Tuning a nanobody against ribonuclease P protein component 2

The starting design is a nanobody modelled against ribonuclease P protein component 2 from Methanobacterium. Every structure and binding effect here is a computed prediction, and none is a measurement.

Target: MNQKLKILPPAMRDKKRYIAFELIFQGHMTREDVIDTIIEGSLYLYGACGTGKFDIWVVKLWKCGKNTSPHGNPDENYMRGIIRCRREEVDSVRAVLPTITRFRGKNVVFHTLGISGTIKSAIKNFIKL

Starting nanobody: QVQLVESGGGLVQSGDSLRLSCTASGRLDRFAIVGWYRQAPGKRRELVADILNQFGPEYADSVKGRFTISRDNTKDTVYLQMNSLKPEDTAVYYCNAIRYDDNDDYWGKGTQVTVSS

Here is the predicted structure of the unmutated complex.
Amino acid sequence: MNQKLKILPPAMRDKKRYIAFELIFQGHMTREDVIDTIIEGSLYLYGACGTGKFDIWVVKLWKCGKNTSPHGNPDENYMRGIIRCRREEVDSVRAVLPTITRFRGKNVVFHTLGISGTIKSAIKNFIKL
Amino acid sequence: QVQLVESGGGLVQSGDSLRLSCTASGRLDRFAIVGWYRQAPGKRRELVADILNQFGPEYADSVKGRFTISRDNTKDTVYLQMNSLKPEDTAVYYCNAIRYDDNDDYWGKGTQVTVSS
């Protein structure tokens, strides 16, 4: 006999998607700076109407040490994070990240680490390594 | 369906301390992220502090060193200890949680914190 509960209708589990990413930047970026940079990128690429339907939410950010990069440059800082969006918009939202190349006159790079349907899977598969 | 209920808000003087509590109606250990957001009138809701299980707490720059978040899974409660309060900390404070296997957030109704000069 299976001891685990059978739970959750599929429709309730499938409203959102989680995009795990790594951000490489110079100097200092606050959580608000990261949020604004992603939203500005979305506005540039898709406009206000497109961006409004994505429901982008930065769920979590971690400041990483320089030793988390296989090609670490001591002048670069790293963050990892998770953003959430509506399930049907995930392809549009994932396209925003690679278009973002500048912050306050300095280069930035967003790398998508992966996409998952739950925060558990995002952490397990892409953040925790 | 889990409900989050905040308590501990109030009116205090600059420099005072307050402790907010957020009690979950279900098991808190089922949540990957628990934390506190705040919203001042006319401003966007902003993160104050959260705990991602396994990674410890994180804080907004504006509260770092003054606020401490903690969780007690035996009481299904998240705490926010707010020290050296400033008028800029005046806001409605909301408890937030995301379950490991859920696609939606859970939010409390909020508790008002007012810090006078």

Numbering runs sequentially along each chain, with no antibody scheme. The nanobody's framework residues Y37 and W107 rest on the target's strand residue W57. In CDR2, D50 forms a salt bridge with target K60, while L52 and F55 meet target W62. In CDR3, I98 and Y100 lie against the target helix at I119 and K120, and D105 pairs with target R84. Each step mutates the incumbent, the best design so far, and is compared with it.

1. Q: What happens to binding if we go with Y100D and N103G in CDR3? A: It is predicted to improve, and both mutations carry forward. Y100 made a backbone hydrogen bond with target K120. In a shifted pose, D100 nestles against target T118, I119 and K120, bonding to the backbone of the latter two. Aspartate may suit the exposed amides at this helix's start. G103 trades contact with target K16 for a backbone bond to target R84, so either mutation could be helping.

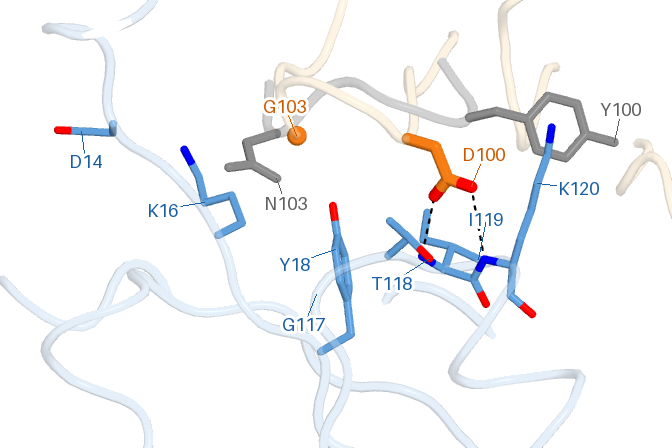
Y100D and N103G near target K16, Y18, I119 and K120, with old side chains gray, new ones orange and target residues blue. In every panel, a dashed line is a polar contact in that particular model; some don't hold up in repeat predictions, and the text doesn't count them.

2. Q: With L52F in CDR2 and I98E in CDR3, which way does binding move? A: Downward, the prediction says, and no reliable pose emerges. L52 lay against target W62 and I123, and I98 against target I119. Extra bulk or a new charge could upset these hydrophobic contacts.

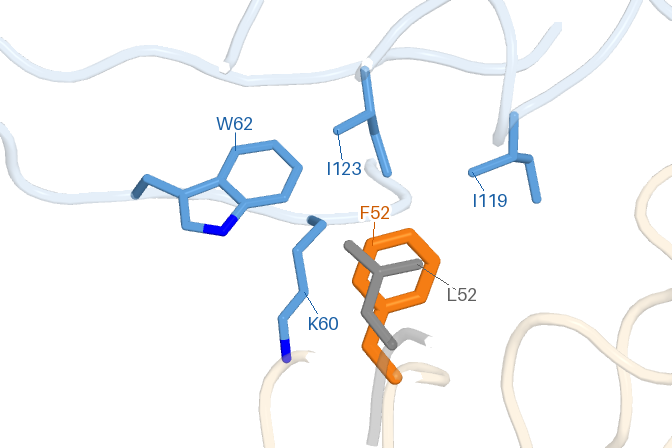
L52F beside target W62 and I123.

3. Q: Is the variant with F55I in CDR2 and I98V a stronger or weaker binder than the incumbent? A: Weaker, as modelled. I55 keeps phenylalanine's contact with target I123 and adds L129, while the smaller V98 moves from target I119 to W57. Framework contacts with target W57 and R31 disappear, perhaps outweighing the additions.

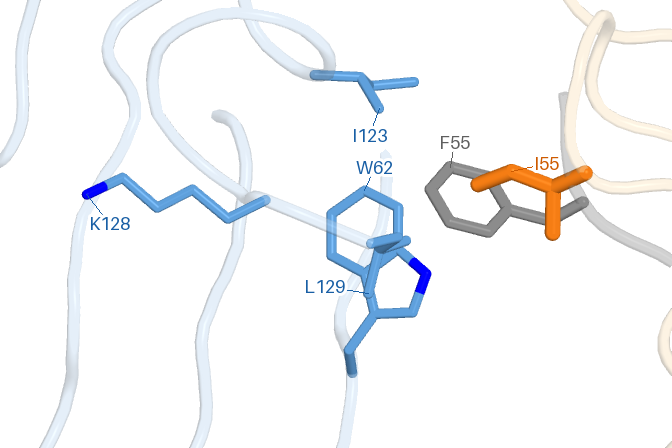
F55I near target I123 and L129.

4. Q: Do I33P in CDR1 and L52T reduce binding? A: Yes, predicted binding falls sharply, with no dependable pose. I33 only grazed target V59 and I119, but proline may distort its backbone. Threonine also offers less hydrophobic surface to target W62 and I123.

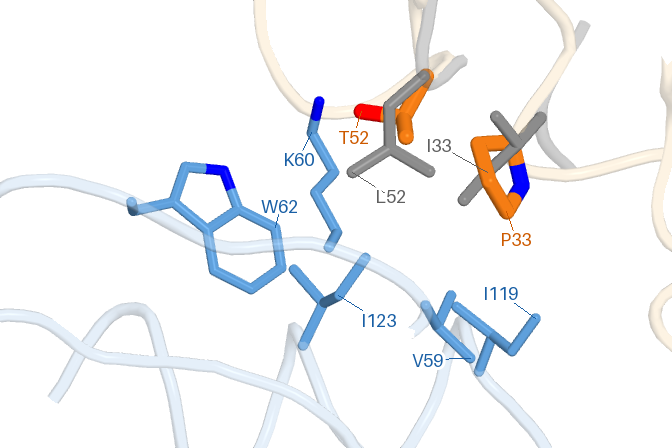
L52T and I33P near target V59, W62, I119 and I123.

5. Q: What happens if we go with F55M and D100W? A: Computed binding gets weaker, and the complex cannot be placed with confidence. F55 had touched target I123. Tryptophan cannot reproduce aspartate's side-chain bonding to the backbone of target I119 and K120, a plausible cost.

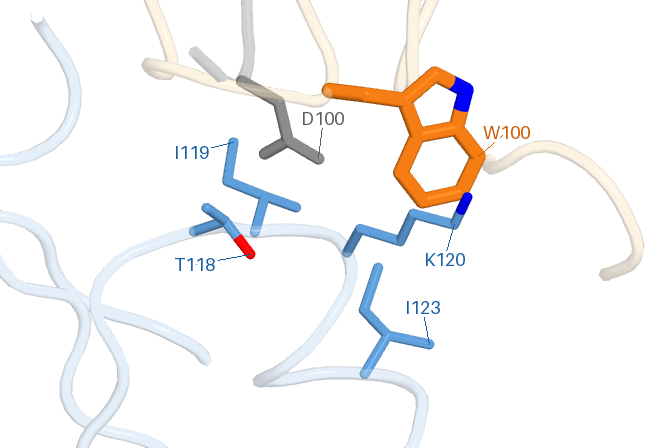
D100W beside target T118, I119 and K120.

6. Q: For D50G in CDR2 with D105A in CDR3, what is the direction of any change? A: Steeply downward in the prediction, leaving no trustworthy pose. The mutations remove salt bridges to target K60 and R84 respectively, so their separate costs are unknown.

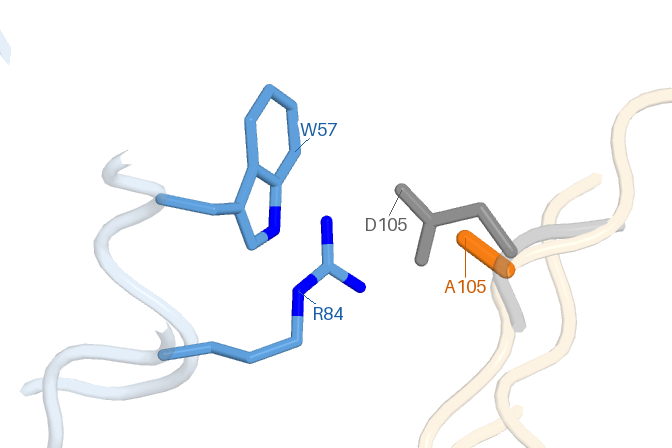
D105A near target W57 and R84, with the variant laid onto the earlier design's pose.

7. Q: Is the D100S and D105E variant stronger or weaker? A: Much weaker, by prediction, and its placement is uncertain. Serine lacks aspartate's charge and reach at the backbone of target I119 and K120. Glutamate keeps the charge that paired with target R84, but its length may alter the fit.

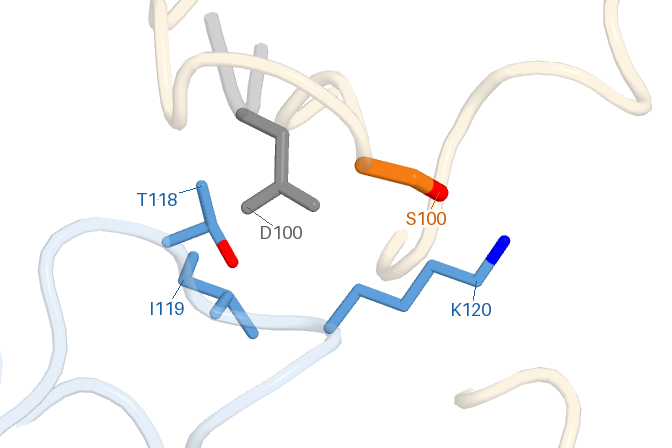
D100S beside target T118, I119 and K120.

8. Q: Do D50K and D105A reduce binding? A: Yes, a large loss is expected, without a credible pose. Lysine puts a positive charge where aspartate paired with target K60, and alanine again removes the bridge to target R84. Repulsion is plausible, though glycine at 50 also fared badly alongside D105A.

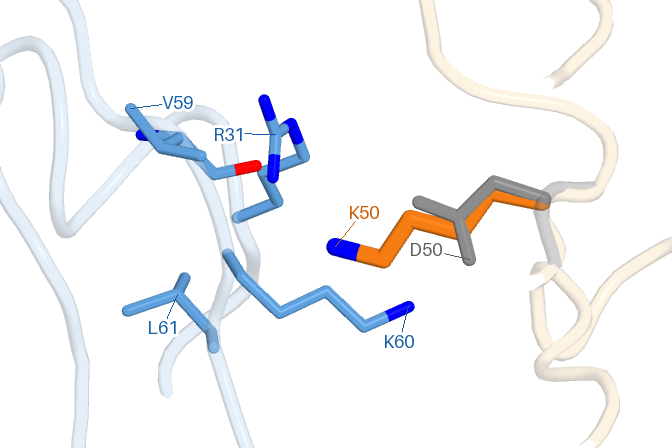
D50K near target K60, with the variant laid onto the earlier design's pose.

9. Q: What happens if we go with F55D and D105Q? A: Predicted binding improves greatly, and this becomes the incumbent. D55 leaves target I123 and finds no lasting partner, while Q105 swaps the bridge to target R84 for contact with W57. The nanobody repositions, shedding several framework contacts. Its D29 backbone now bonds to target K120, I33 meets target K60, and I98 meets target W57. The gain may come from this new seating, and neither mutation can claim it alone.

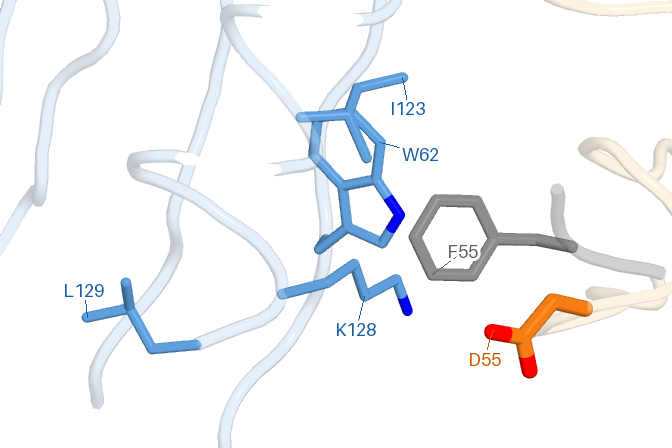
F55D near target W62, I123 and L129.

10. Q: With L52N and Q105F, which way does binding move? A: Far downward, as computed. N52 still touches target I123, and F105 still touches target W57. However, the pose shifts, I98 leaves that tryptophan, and D100 loses contact with target T118 and its backbone-to-backbone bond with I119. Disturbing these anchors may outweigh new CDR2 contacts.

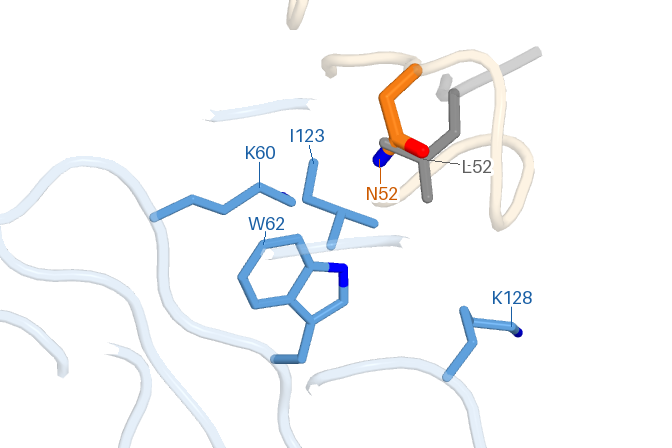
L52N near target K60, W62 and I123.

11. Q: Is the variant with F31L in CDR1 and G103E stronger or weaker? A: It is predicted to be much weaker. The nanobody's F31 brushed target K120, whereas leucine has no stable partner. G103's backbone bond to target Y18 gives way to glancing contacts with K16 and R84. The pose moves, costing bonds from D29 and D100 to the target helix. The loop may need glycine's flexibility.

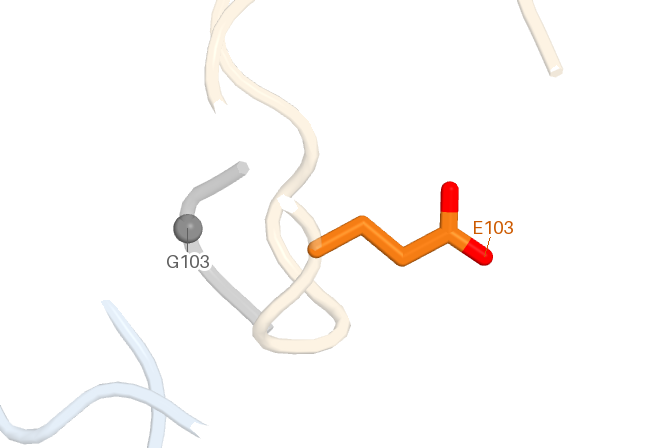
G103E with the old binder laid onto the new pose and no target residue close enough to draw.

12. Q: Do I98R and R99Y in CDR3 reduce binding? A: Yes, heavily, in the prediction. R98 still lies against target W57, while position 99 exchanges a faint touch on target I119 for one on Y18. As the pose shifts, CDR1 loses contacts with target K60, I119 and K120. Arginine may be a poor match for this positively charged surface.

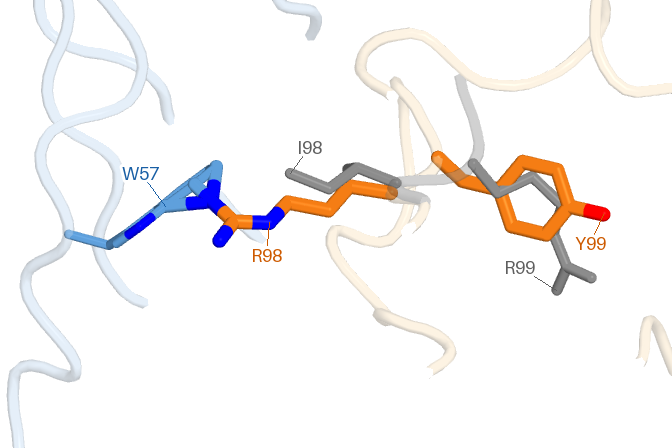
I98R and R99Y with target W57, the old binder laid onto the new pose.

13. Q: What happens if we go with E58D in CDR2 and Q105E? A: Modelled binding gets much weaker. D58 keeps the salt bridge to target K60, and E105 leaves target W57 to pair with R84. Yet the pose shifts, breaking backbone bonds from D29, D100 and D101 to target K120, I119 and Y18. The added bridge apparently cannot compensate.

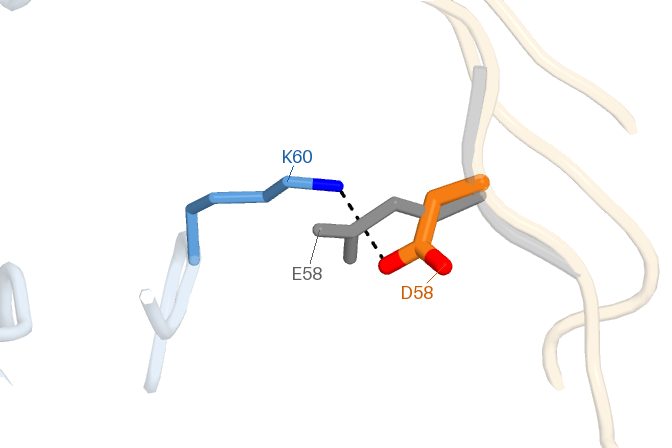
E58D beside target K60, with the old binder laid onto the new pose.

14. Q: For G56A in CDR2 with D100E, what is the direction of any change? A: Sharply downward, as predicted, with no convincing pose. G56 had no regular target partner, though alanine could restrict its loop. Glutamate keeps D100's charge but may be too long to bond with the backbone of target I119 and K120.

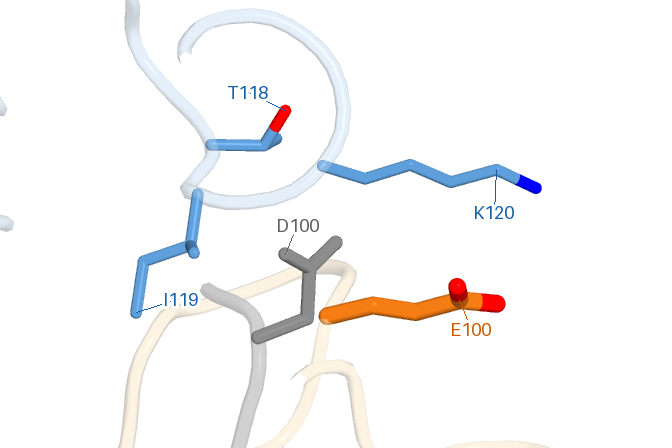
D100E beside target T118, I119 and K120.

15. Q: Is the variant with L52I and CDR3's D102Y stronger or weaker? A: Far weaker, by computation. I52 keeps target I123 and adds W62. Y102 gives up a backbone bond to target R84, instead touching target R13 and bonding to the backbone of P10. These contacts do not readily explain so large a drop.

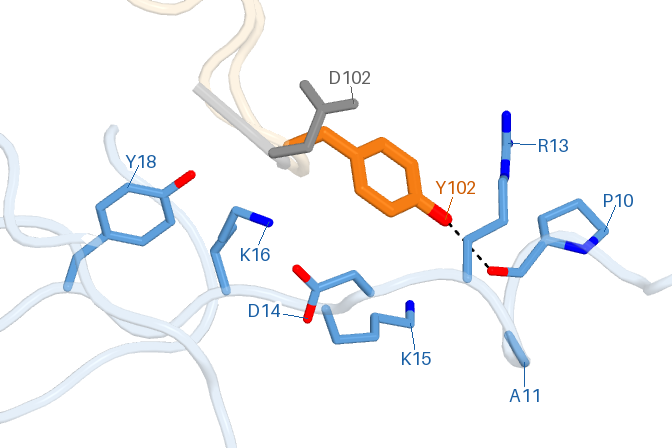
D102Y near target P10 and R13.

16. Q: Do F31T and I98M reduce binding? A: No, predicted binding roughly holds, and the incumbent stays. T31 skims target K120 as phenylalanine did. Flexible M98 reaches beyond target W57 to V59, R84 and I119. The pose shifts, however, and D29, A32 and L52 lose contacts with the target helix, so gains and losses may cancel.

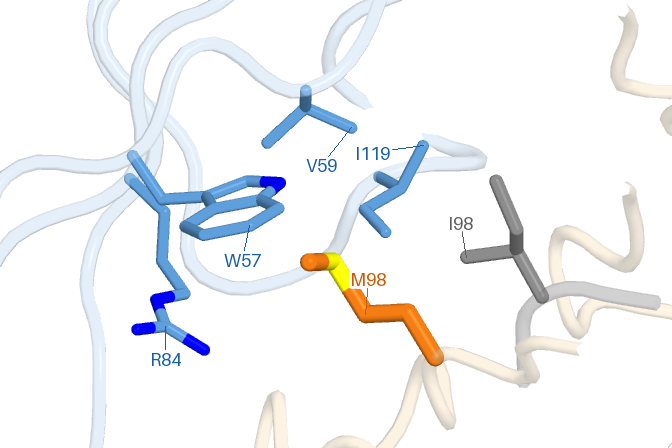
I98M among target W57, V59, R84 and I119.

17. Q: What happens if we go with N53D in CDR2 and D104E in CDR3? A: Predicted binding improves, and both are kept. N53 had no consistent partner, but D53 forms a salt bridge with target K120, although the nanobody's R71 now sits near that like charge. Position 104 still only brushes target R84, and now N2 too. The bridge is the likelier contributor, but neither mutation is tested alone.

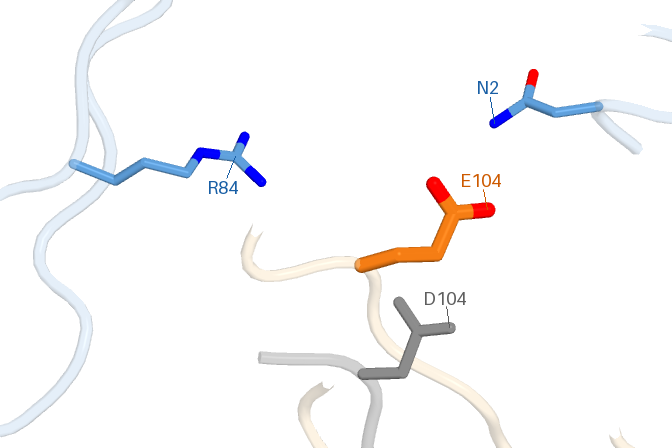
D104E near target N2 and R84.

The best design overall comes from step 17 and carries N53D, F55D, Y100D, N103G, D104E and D105Q. Its predicted binding is far better than the starting design's, and its modelled interface is confident.

Final nanobody: QVQLVESGGGLVQSGDSLRLSCTASGRLDRFAIVGWYRQAPGKRRELVADILDQDGPEYADSVKGRFTISRDNTKDTVYLQMNSLKPEDTAVYYCNAIRDDDGEQYWGKGTQVTVSS

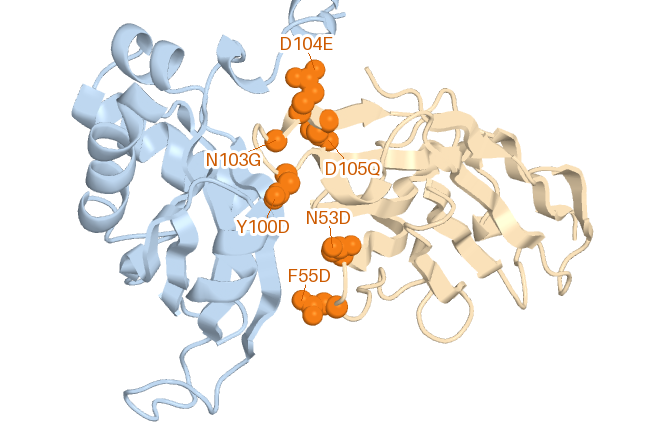
The final complex, with the target pale blue, the binder pale orange and side chains that differ from the start as orange spheres.

So what does this target want? The predictions favor acidic side chains facing its positive charges: nanobody D50 and E58 at target K60, D53 at K120, and D101 at R13. They favor aspartate at 100, against the backbone of target I119 and K120, and glycine at 103, where the CDR3 backbone bonds to target Y18 and R84. Nonpolar contact comes from leucine at 52 against target I123, and isoleucine at 98, or perhaps methionine, against target W57. Neutral Q105 also rests on that tryptophan, and arrives together with aspartate at 55.

The predictions disfavor replacing L52, D50 or D100, putting a charge at 98, or putting proline at 33, though each judgement rests on paired mutations. They also warn against adding a salt bridge or a bulkier contact at the expense of the backbone hydrogen bonds made by CDR1 and CDR3.